Substitutions in a minibinder against a bacterial response regulator receiver protein

The target is a bacterial response regulator receiver protein: MADTPIRVLLVDDELGFLEVLAKRLRKRGYAVTAAGSGSEGIRVLRDNDFDVAVLDLKLEDMDGIEVLQIMKKMVPELPVIMLTGHGSEQAAREGVESGAFDYLLKPCDLDDLLDKVGEAVAG

The starting minibinder is: SEREKQILLKYLEQIIKILEKKINKKDISEEELKVLKEAKKLFEKLKEELEKAKPSEVEKIKKKTKKVIEELKKLPGSDGFKEITYSN

Folding the sequences together gives this model.
Amino acid sequence: MADTPIRVLLVDDELGFLEVLAKRLRKRGYAVTAAGSGSEGIRVLRDNDFDVAVLDLKLEDMDGIEVLQIMKKMVPELPVIMLTGHGSEQAAREGVESGAFDYLLKPCDLDDLLDKVGEAVAG
Amino acid sequence: SEREKQILLKYLEQIIKILEKKINKKDISEEELKVLKEAKKLFEKLKEELEKAKPSEVEKIKKKTKKVIEELKKLPGSDGFKEITYSN
């Protein structure tokens, strides 16, 4: 009997990166839903269930911390991993205080992201 | 500004570190290895340029960095390079 794949929501408006990352995760056995904006991420979360979310804090349509806060209000138990840039560590700490599972600094590699996803799901 | 210079230096250092790790993996294709090595050379040159730069020149180097990233993403064999999350 095959195990149910881990369901990942990716929220990032850099579509080239989003497409490649989604393909890489799917090859590794994850069930990935990709959202190209904060508002799309929220809409998708309303309509579907996920085990973990990966949220880029720099989004053109919404403040990434606002997206995080909405997601945690909608699904309090959903672990959210934030992606943040160097020099934005204050925003990352605010995100953890707002209920994010953790953050990763950009640039970050796929292997580091996958390690964090594993930690979040195991929690 | 000097703060912006230090942020970009840390950014470039992190890219170079990730590229070194990926270059040393055994499963990498020859085509991908070539792209990663070329990327490392380009970012090392940008870092050297930034180290010598006045704070007023930092924005120019930041724009060069973004352009280098976009051009490298277009190369055949760039899938490993594209796996790295870059800031906008």
């Amino acid at each position: 009997m095959a195990d149910t794949p881990i369901r990942v929501l990716l929220v990032d408006d850099e579509l080239g990166f989003l497409e490649v990352l989604a393909k890489r995760l799917r090859k590794r056995g994850y069930a990935v839903t990709a959202a190209g904006s904060g508002s799309e991420g929220i809409r998708v979360l309303r309509d579907n269930d996920f085990d973990v979310a990966v949220l880029d804090l720099k989004l053109e349509d919404m403040d990434g911390i606002e997206v995080l806060q909405i997601m945690k209000k909608m699904v309090p138990e959903l672990p959210v991993i934030m992606l943040t840039g160097h020099g934005s560590e204050q925003a990352a700490r605010e995100g953890v205080e707002s209920g994010a599972f953790d953050y990763l600094l950009k640039p970050c590699d796929l292997d580091d992201l996958l390690d964090k996803v594993g930690e979040a799901v195991a929690g | 500004s000097e703060r912006e210079k230090q942020i970009l230096l840390k950014y470039l250092e992190q890219i170079i570190k990730i590229l070194e790790k990926k270059i040393n993996k055994k499963d990498i294709s020859e085509e991908e290895l070539k792209v990663l090595k070329e990327a490392k050379k380009l970012f090392e040159k940008l870092k050297e340029e930034l180290e010598k730069a006045k704070p007023s020149e930092v924005e120019k180097i930041k724009k060069k960095t973004k352009k280098v990233i976009e051009e490298l993403k277009k190369l055949p064999g760039s899938d490993g390079f594209k796996e790295i999350t870059y800031s906008n």

All structures and binding effects here are computed predictions, not measurements.

Trial 1 is Y11->V + K22->Y + E83->W. In the starting binder, Y11 rests on target P107, K22 pairs with target D109, and E83 pairs with target R24 while touching L110. The predicted effect on binding is unfavorable. The variant cannot be placed reliably on the target; trading salt bridges for aromatic bulk is one plausible cause.

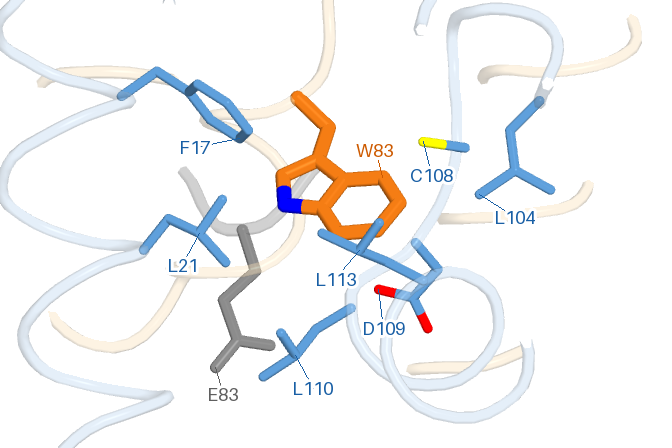
E83->W near target F17, L21 and L110, with the old side chain gray, the new one orange and target residues blue. In every panel, a dashed line is a polar contact in that particular model; the text follows the consensus of the predictions, so the two can differ.

Trial 2 is I15->N + N88->H. Binder I15 lies against target P107, and the N88 backbone hydrogen-bonds to target K58. Predicted binding goes down. No dependable complex emerges, though a polar asparagine probably covers the proline ring less well than isoleucine.

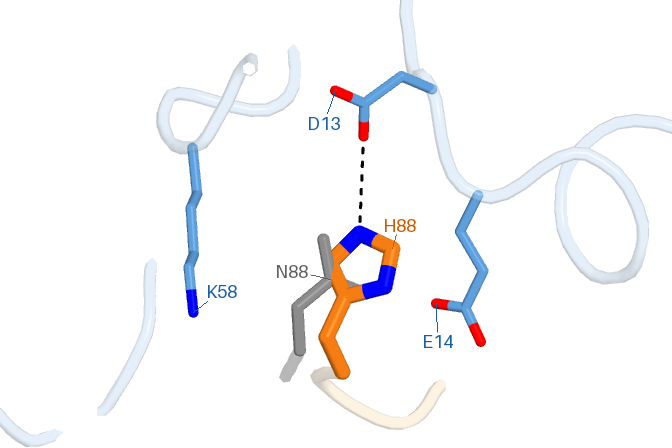
N88->H beside target D13, E14 and K58.

Trial 3 is K82->Q + E83->D + N88->Q. Binder K82 touches target V20, E83 pairs with target R24 but sits near the like-charged D109, and N88 bonds to target K58. The set strengthens the modelled association and becomes the parent sequence. D83 forms salt bridges with target R24 and R28 and a backbone hydrogen bond with L110, while binder S87 reaches target F17 and K106. Both glutamines make only marginal contact, so the shorter acid is the likeliest contributor, although it is not tested alone.

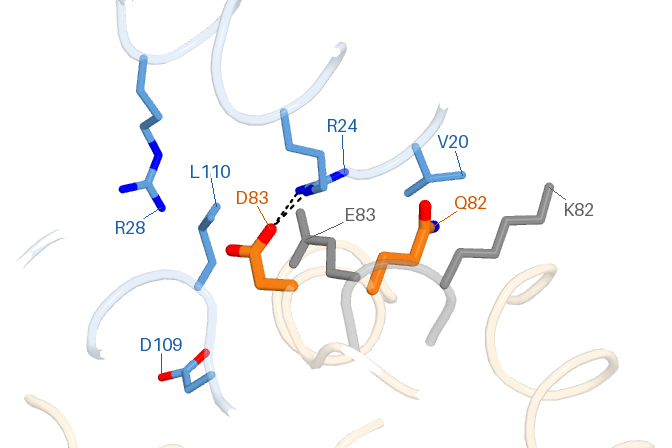
E83->D and K82->Q with target V20, R24, R28 and L110.

Trial 4 is Q14->N + D79->E + Q82->K. Binder Q14 sits on target P107, the D79 backbone bonds to target R24, and Q82 grazes that arginine. The computed call on binding is unfavorable. N14 adds a hydrogen bond to target H86 and E79 adds salt bridges to target R24 and K27, so the contacts do not explain the loss.

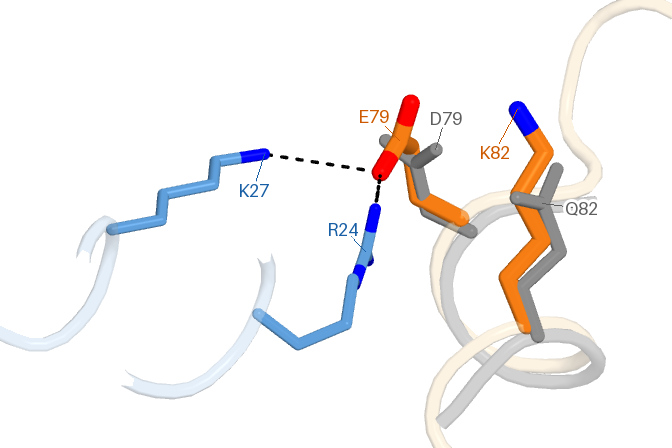
D79->E and Q82->K beside target R24 and K27.

Trial 5 is K10->T + D79->Q + D83->Y. Binder K10 touches target H86, D79 bonds to target R24, and D83 engages target R24, R28 and L110. Predicted binding drops sharply. There is no trustworthy bound structure, but removing both acids near the target's arginines is a reasonable suspect.

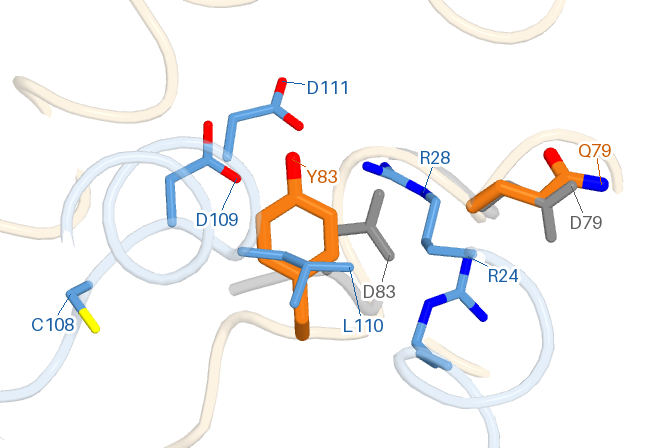
D83->Y and D79->Q with target R24, R28 and L110.

Trial 6 is K25->R + D83->H + Q88->F. Binder K25 pairs with target D111, D83 pairs with target R24 and R28, and Q88 brushes target E14. Relative to the parent sequence, the modelled association weakens. R25 has no lasting partner, and F88 only skims target K58. H83 hydrogen-bonds to target R24, but a mostly neutral ring probably cannot replace the salt bridges.

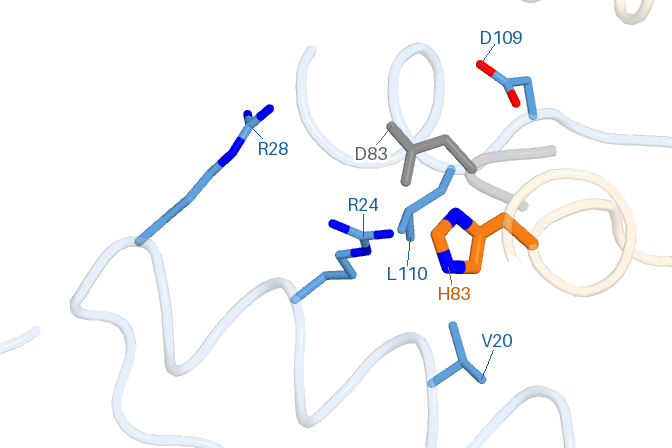
D83->H with target R24, R28 and L110.

Trial 7 is I18->M + D79->W + T85->W. Binder I18 covers target C108 and D109, D79 bonds to target R24, and T85 touches target F17 while pairing backbones with C108. The binding prediction is strongly unfavorable. The variant has no clear placement; tryptophan may be too large where the two backbones meet.

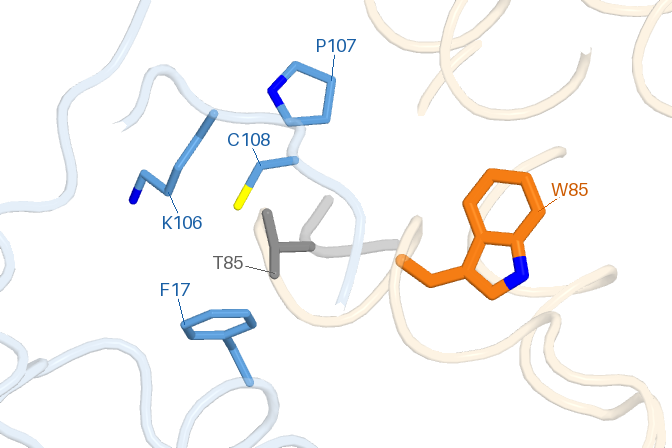
T85->W near target F17, K106, P107 and C108.

Trial 8 is Q14->F + D79->Q. Binder Q14 leans on target P107, and D79 offers its backbone to target R24. Expected binding falls steeply. Without a reliable complex, crowding by the new ring and loss of negative charge both remain possible reasons.

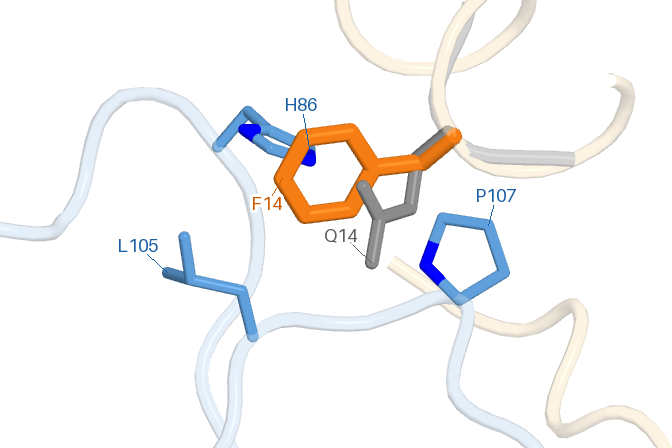
Q14->F near target H86, L105 and P107.

Trial 9 is K22->N + Q88->G. Binder K22 forms a salt bridge with target D109, and Q88 lightly contacts target E14. The pair weakens the computed association. N22 hardly reaches target D109, G88 makes no stable contact, and binder D83 loses target R28. Binder K21 picks up target D109, apparently without making up the difference.

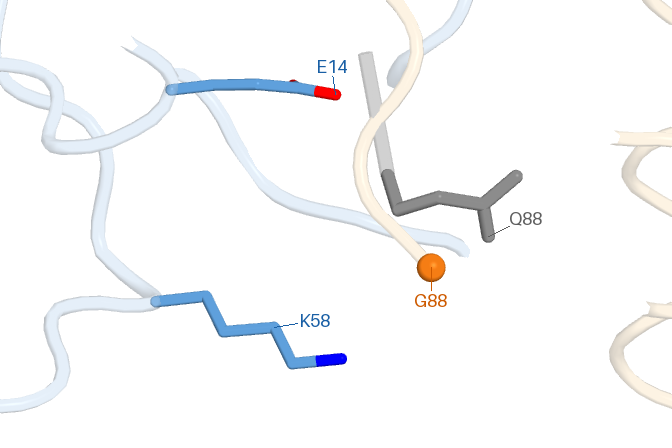
Q88->G beside target E14 and K58.

Trial 10 is D83->P + I84->L. Binder D83 holds target R24, R28 and the L110 backbone, while I84 skims target P107 through D109. The predicted effect on binding is very unfavorable. No convincing complex forms. Proline has neither a charge nor a backbone NH and restricts the chain, so it could disturb both kinds of interaction.

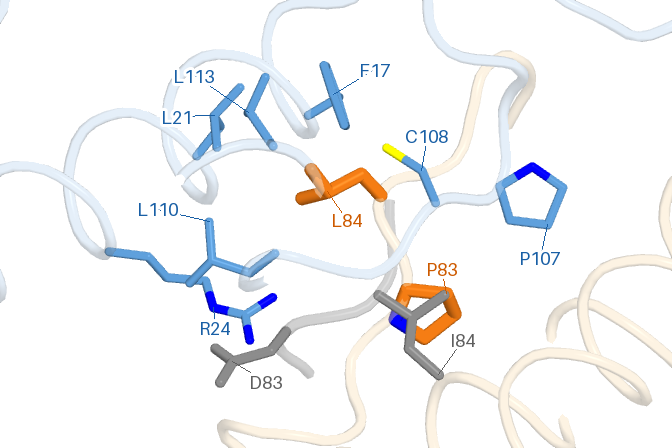
I84->L and D83->P with target R24, P107, C108 and L110.

Trial 11 is K10->F + D79->E. Binder K10 lies on target H86, and D79 hydrogen-bonds to target R24. Modelled binding goes down. F10 rests on target L105 instead and E79 keeps only a faint touch on target R24, suggesting that the new packing does not repay what is lost.

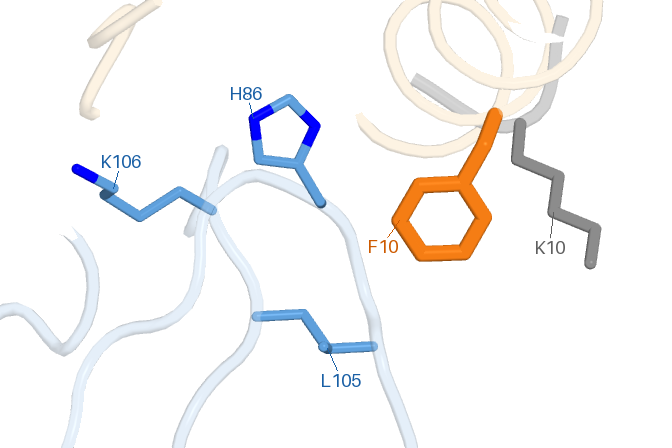
K10->F near target H86, L105 and K106.

Trial 12 is T85->I + Y86->F. Binder T85 contacts target F17 and C108, while Y86 has no consistent partner. The predicted association strengthens, and this becomes the parent sequence. I85 keeps the backbone bond to target C108 and extends its packing to L21, K106 and L113. F86 makes only light contacts, and binder D79 gains a salt bridge to target K27. Replacing a hydroxyl with hydrocarbon in a greasy pocket probably helps, though the two substitutions are not separated.

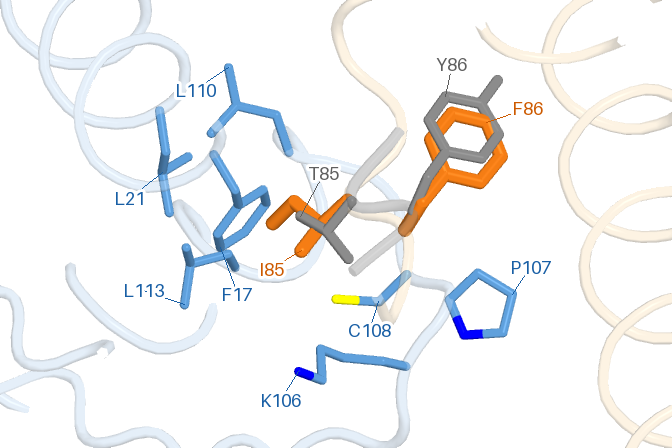
T85->I and Y86->F with target F17, L21, K106, C108 and L113.

Trial 13 is K22->R + K25->T + D79->N. All three old residues form salt bridges: K22 with target D109, K25 with target D111, and D79 with target R24 and K27. The computed verdict on binding is unfavorable. R22 preserves its pairing, but T25 loses contact and N79 retains only the backbone bond. The missing charge pairs are the likely cost.

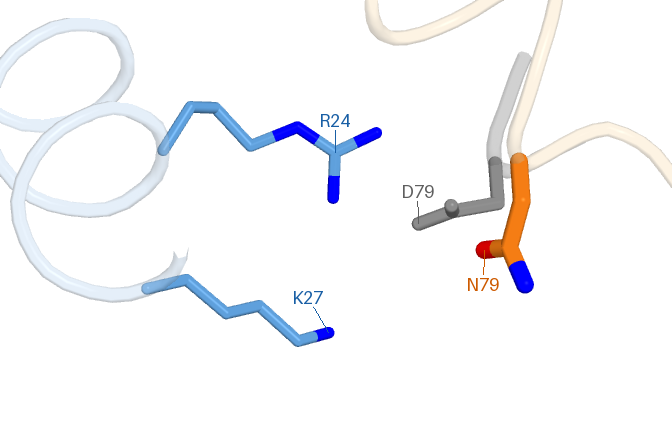
D79->N beside target R24 and K27.

Trial 14 is L8->F + Q14->N + I85->L. Binder L8 has no regular target contact, Q14 touches target P107, and I85 fills the pocket by target F17 and L21. Predicted binding stays about level, and the parent sequence is kept. F8 remains unengaged and N14 still meets the proline. L85 exchanges target K106 and L113 for L110 with its backbone bond intact, so the pocket seems to accept more than one aliphatic shape.

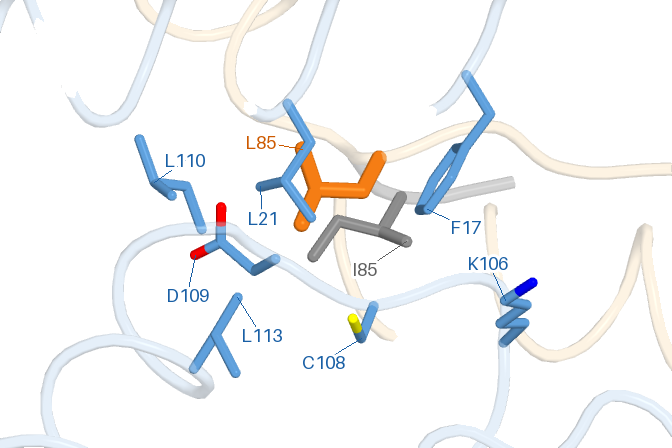
I85->L among target F17, L21, C108, L110 and L113.

Trial 15 is Q82->E + I84->D + I85->S. Binder Q82 hydrogen-bonds to target R24, I84 grazes target P107 and C108, and I85 occupies the pocket. Against the parent sequence, the modelled association is much weaker. The bound arrangement is uncertain, but serine would leave the pocket underfilled, and D84 may be repelled by target D109.

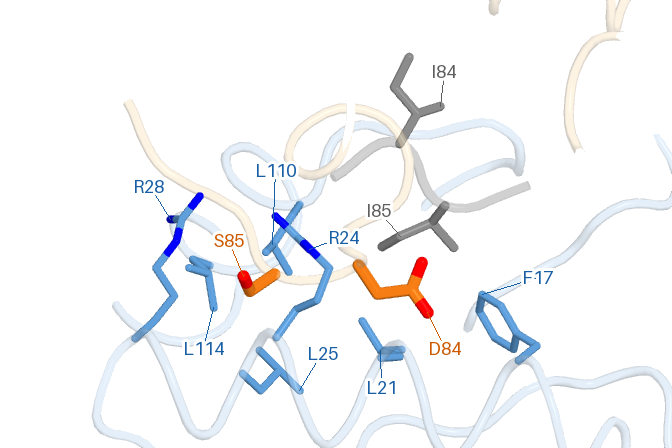
I85->S and I84->D with target F17, L21, R24 and L110.

Trial 16 is D79->W + D83->Y + S87->D. The two binder aspartates pair with target R24, K27 and R28 between them, and S87 touches target K106. The predicted call on binding is heavily unfavorable. W79 finds no steady partner, D87 still touches target K106, and Y83 keeps the backbone bond to target L110 but only packs against R24. Aromatic bulk appears a poor replacement for charge on this basic patch.

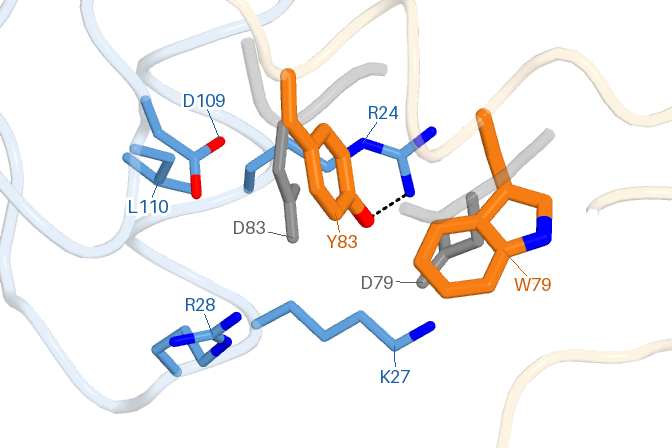
D83->Y and D79->W with target R24, K27, R28 and L110.

Trial 17 is K26->P + K73->I + I85->V. Neither binder lysine holds a lasting target contact, and I85 sits in the pocket. Computed binding goes up, making this the parent sequence. I73 now lies on target F17 and V20, while P26 stays out of contact. V85 keeps target L21, K106 and the C108 backbone bond but gives up F17 and L113. The new hydrophobic contact at binder position 73 is a plausible source of the gain, though nothing isolates it.

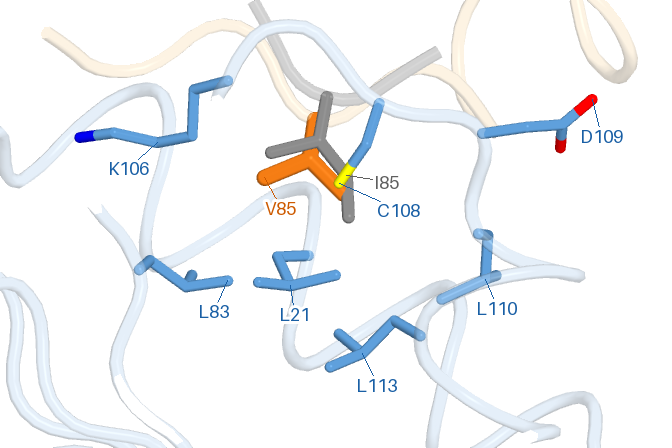
I85->V among target L21, K106, C108 and L113.

Trial 18 is I18->V + I73->Y + D83->V. Binder I18 covers target C108 and D109, I73 covers target F17 and V20, and D83 holds target R24, R28 and L110. The set greatly weakens the predicted association. The binder shifts: V18 retains only target D109, Y73 meets target V20 and R24, and V83 just brushes target P107 and C108. Binder Q82 takes over contacts with target R28 and L110, but a neutral amide presumably cannot stand in for the acid.

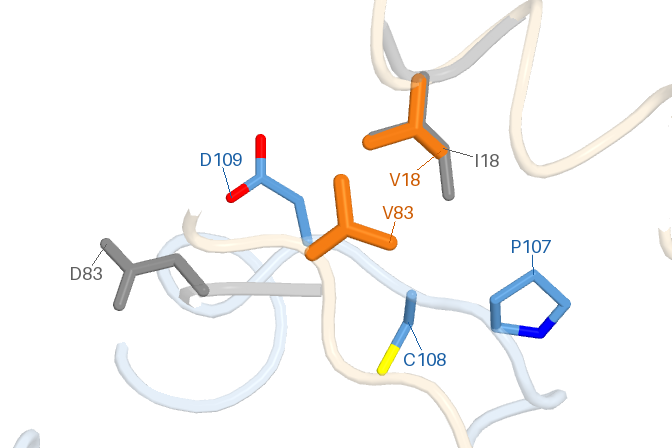
D83->V and I18->V with target P107, C108 and D109.

The best design comes from trial 17 and is predicted to bind far better than the start. It carries K26->P + K73->I + K82->Q + E83->D + T85->V + Y86->F + N88->Q.

Its sequence is: SEREKQILLKYLEQIIKILEKKINKPDISEEELKVLKEAKKLFEKLKEELEKAKPSEVEKIKKKTKKVIEELIKLPGSDGFQDIVFSQ

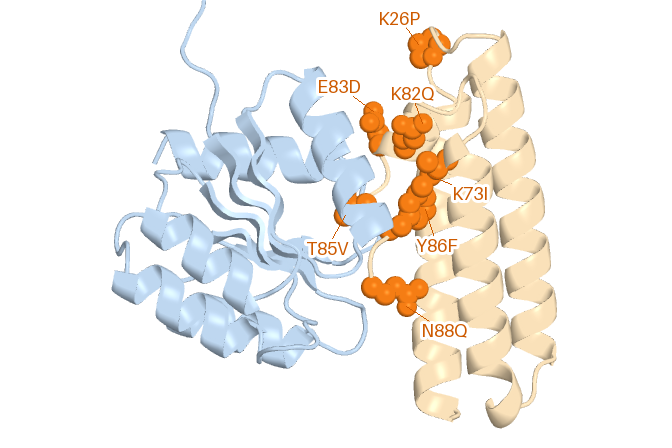
The final complex, with the target pale blue, the binder pale orange and side chains that differ from the start as orange spheres.

The predictions favor acids facing the target's basic patch of R24, K27 and R28, specifically aspartate at binder positions 79 and 83. Every set replacing either aspartate fares worse, although each includes other substitutions. On the neighboring hydrophobic surface, they favor valine, isoleucine or leucine at binder position 85, and isoleucine at 73 over target F17 and V20. Backbone hydrogen bonds from binder positions 83 and 85 to target L110 and C108 appear to keep this stretch in register, and in the final model binder S87 hydrogen-bonds to target D12, D56 and K106.

Along the binder's first helix, the predictions favor keeping Y11, I15 and I18 against target P107 through D109, an amide at position 14, and a positive charge at 22 for target D109. They disfavor sets that put aromatics or proline in place of the aspartates, bring tryptophan or serine to binder position 85, or give up the salt bridges to the target's acidic residues.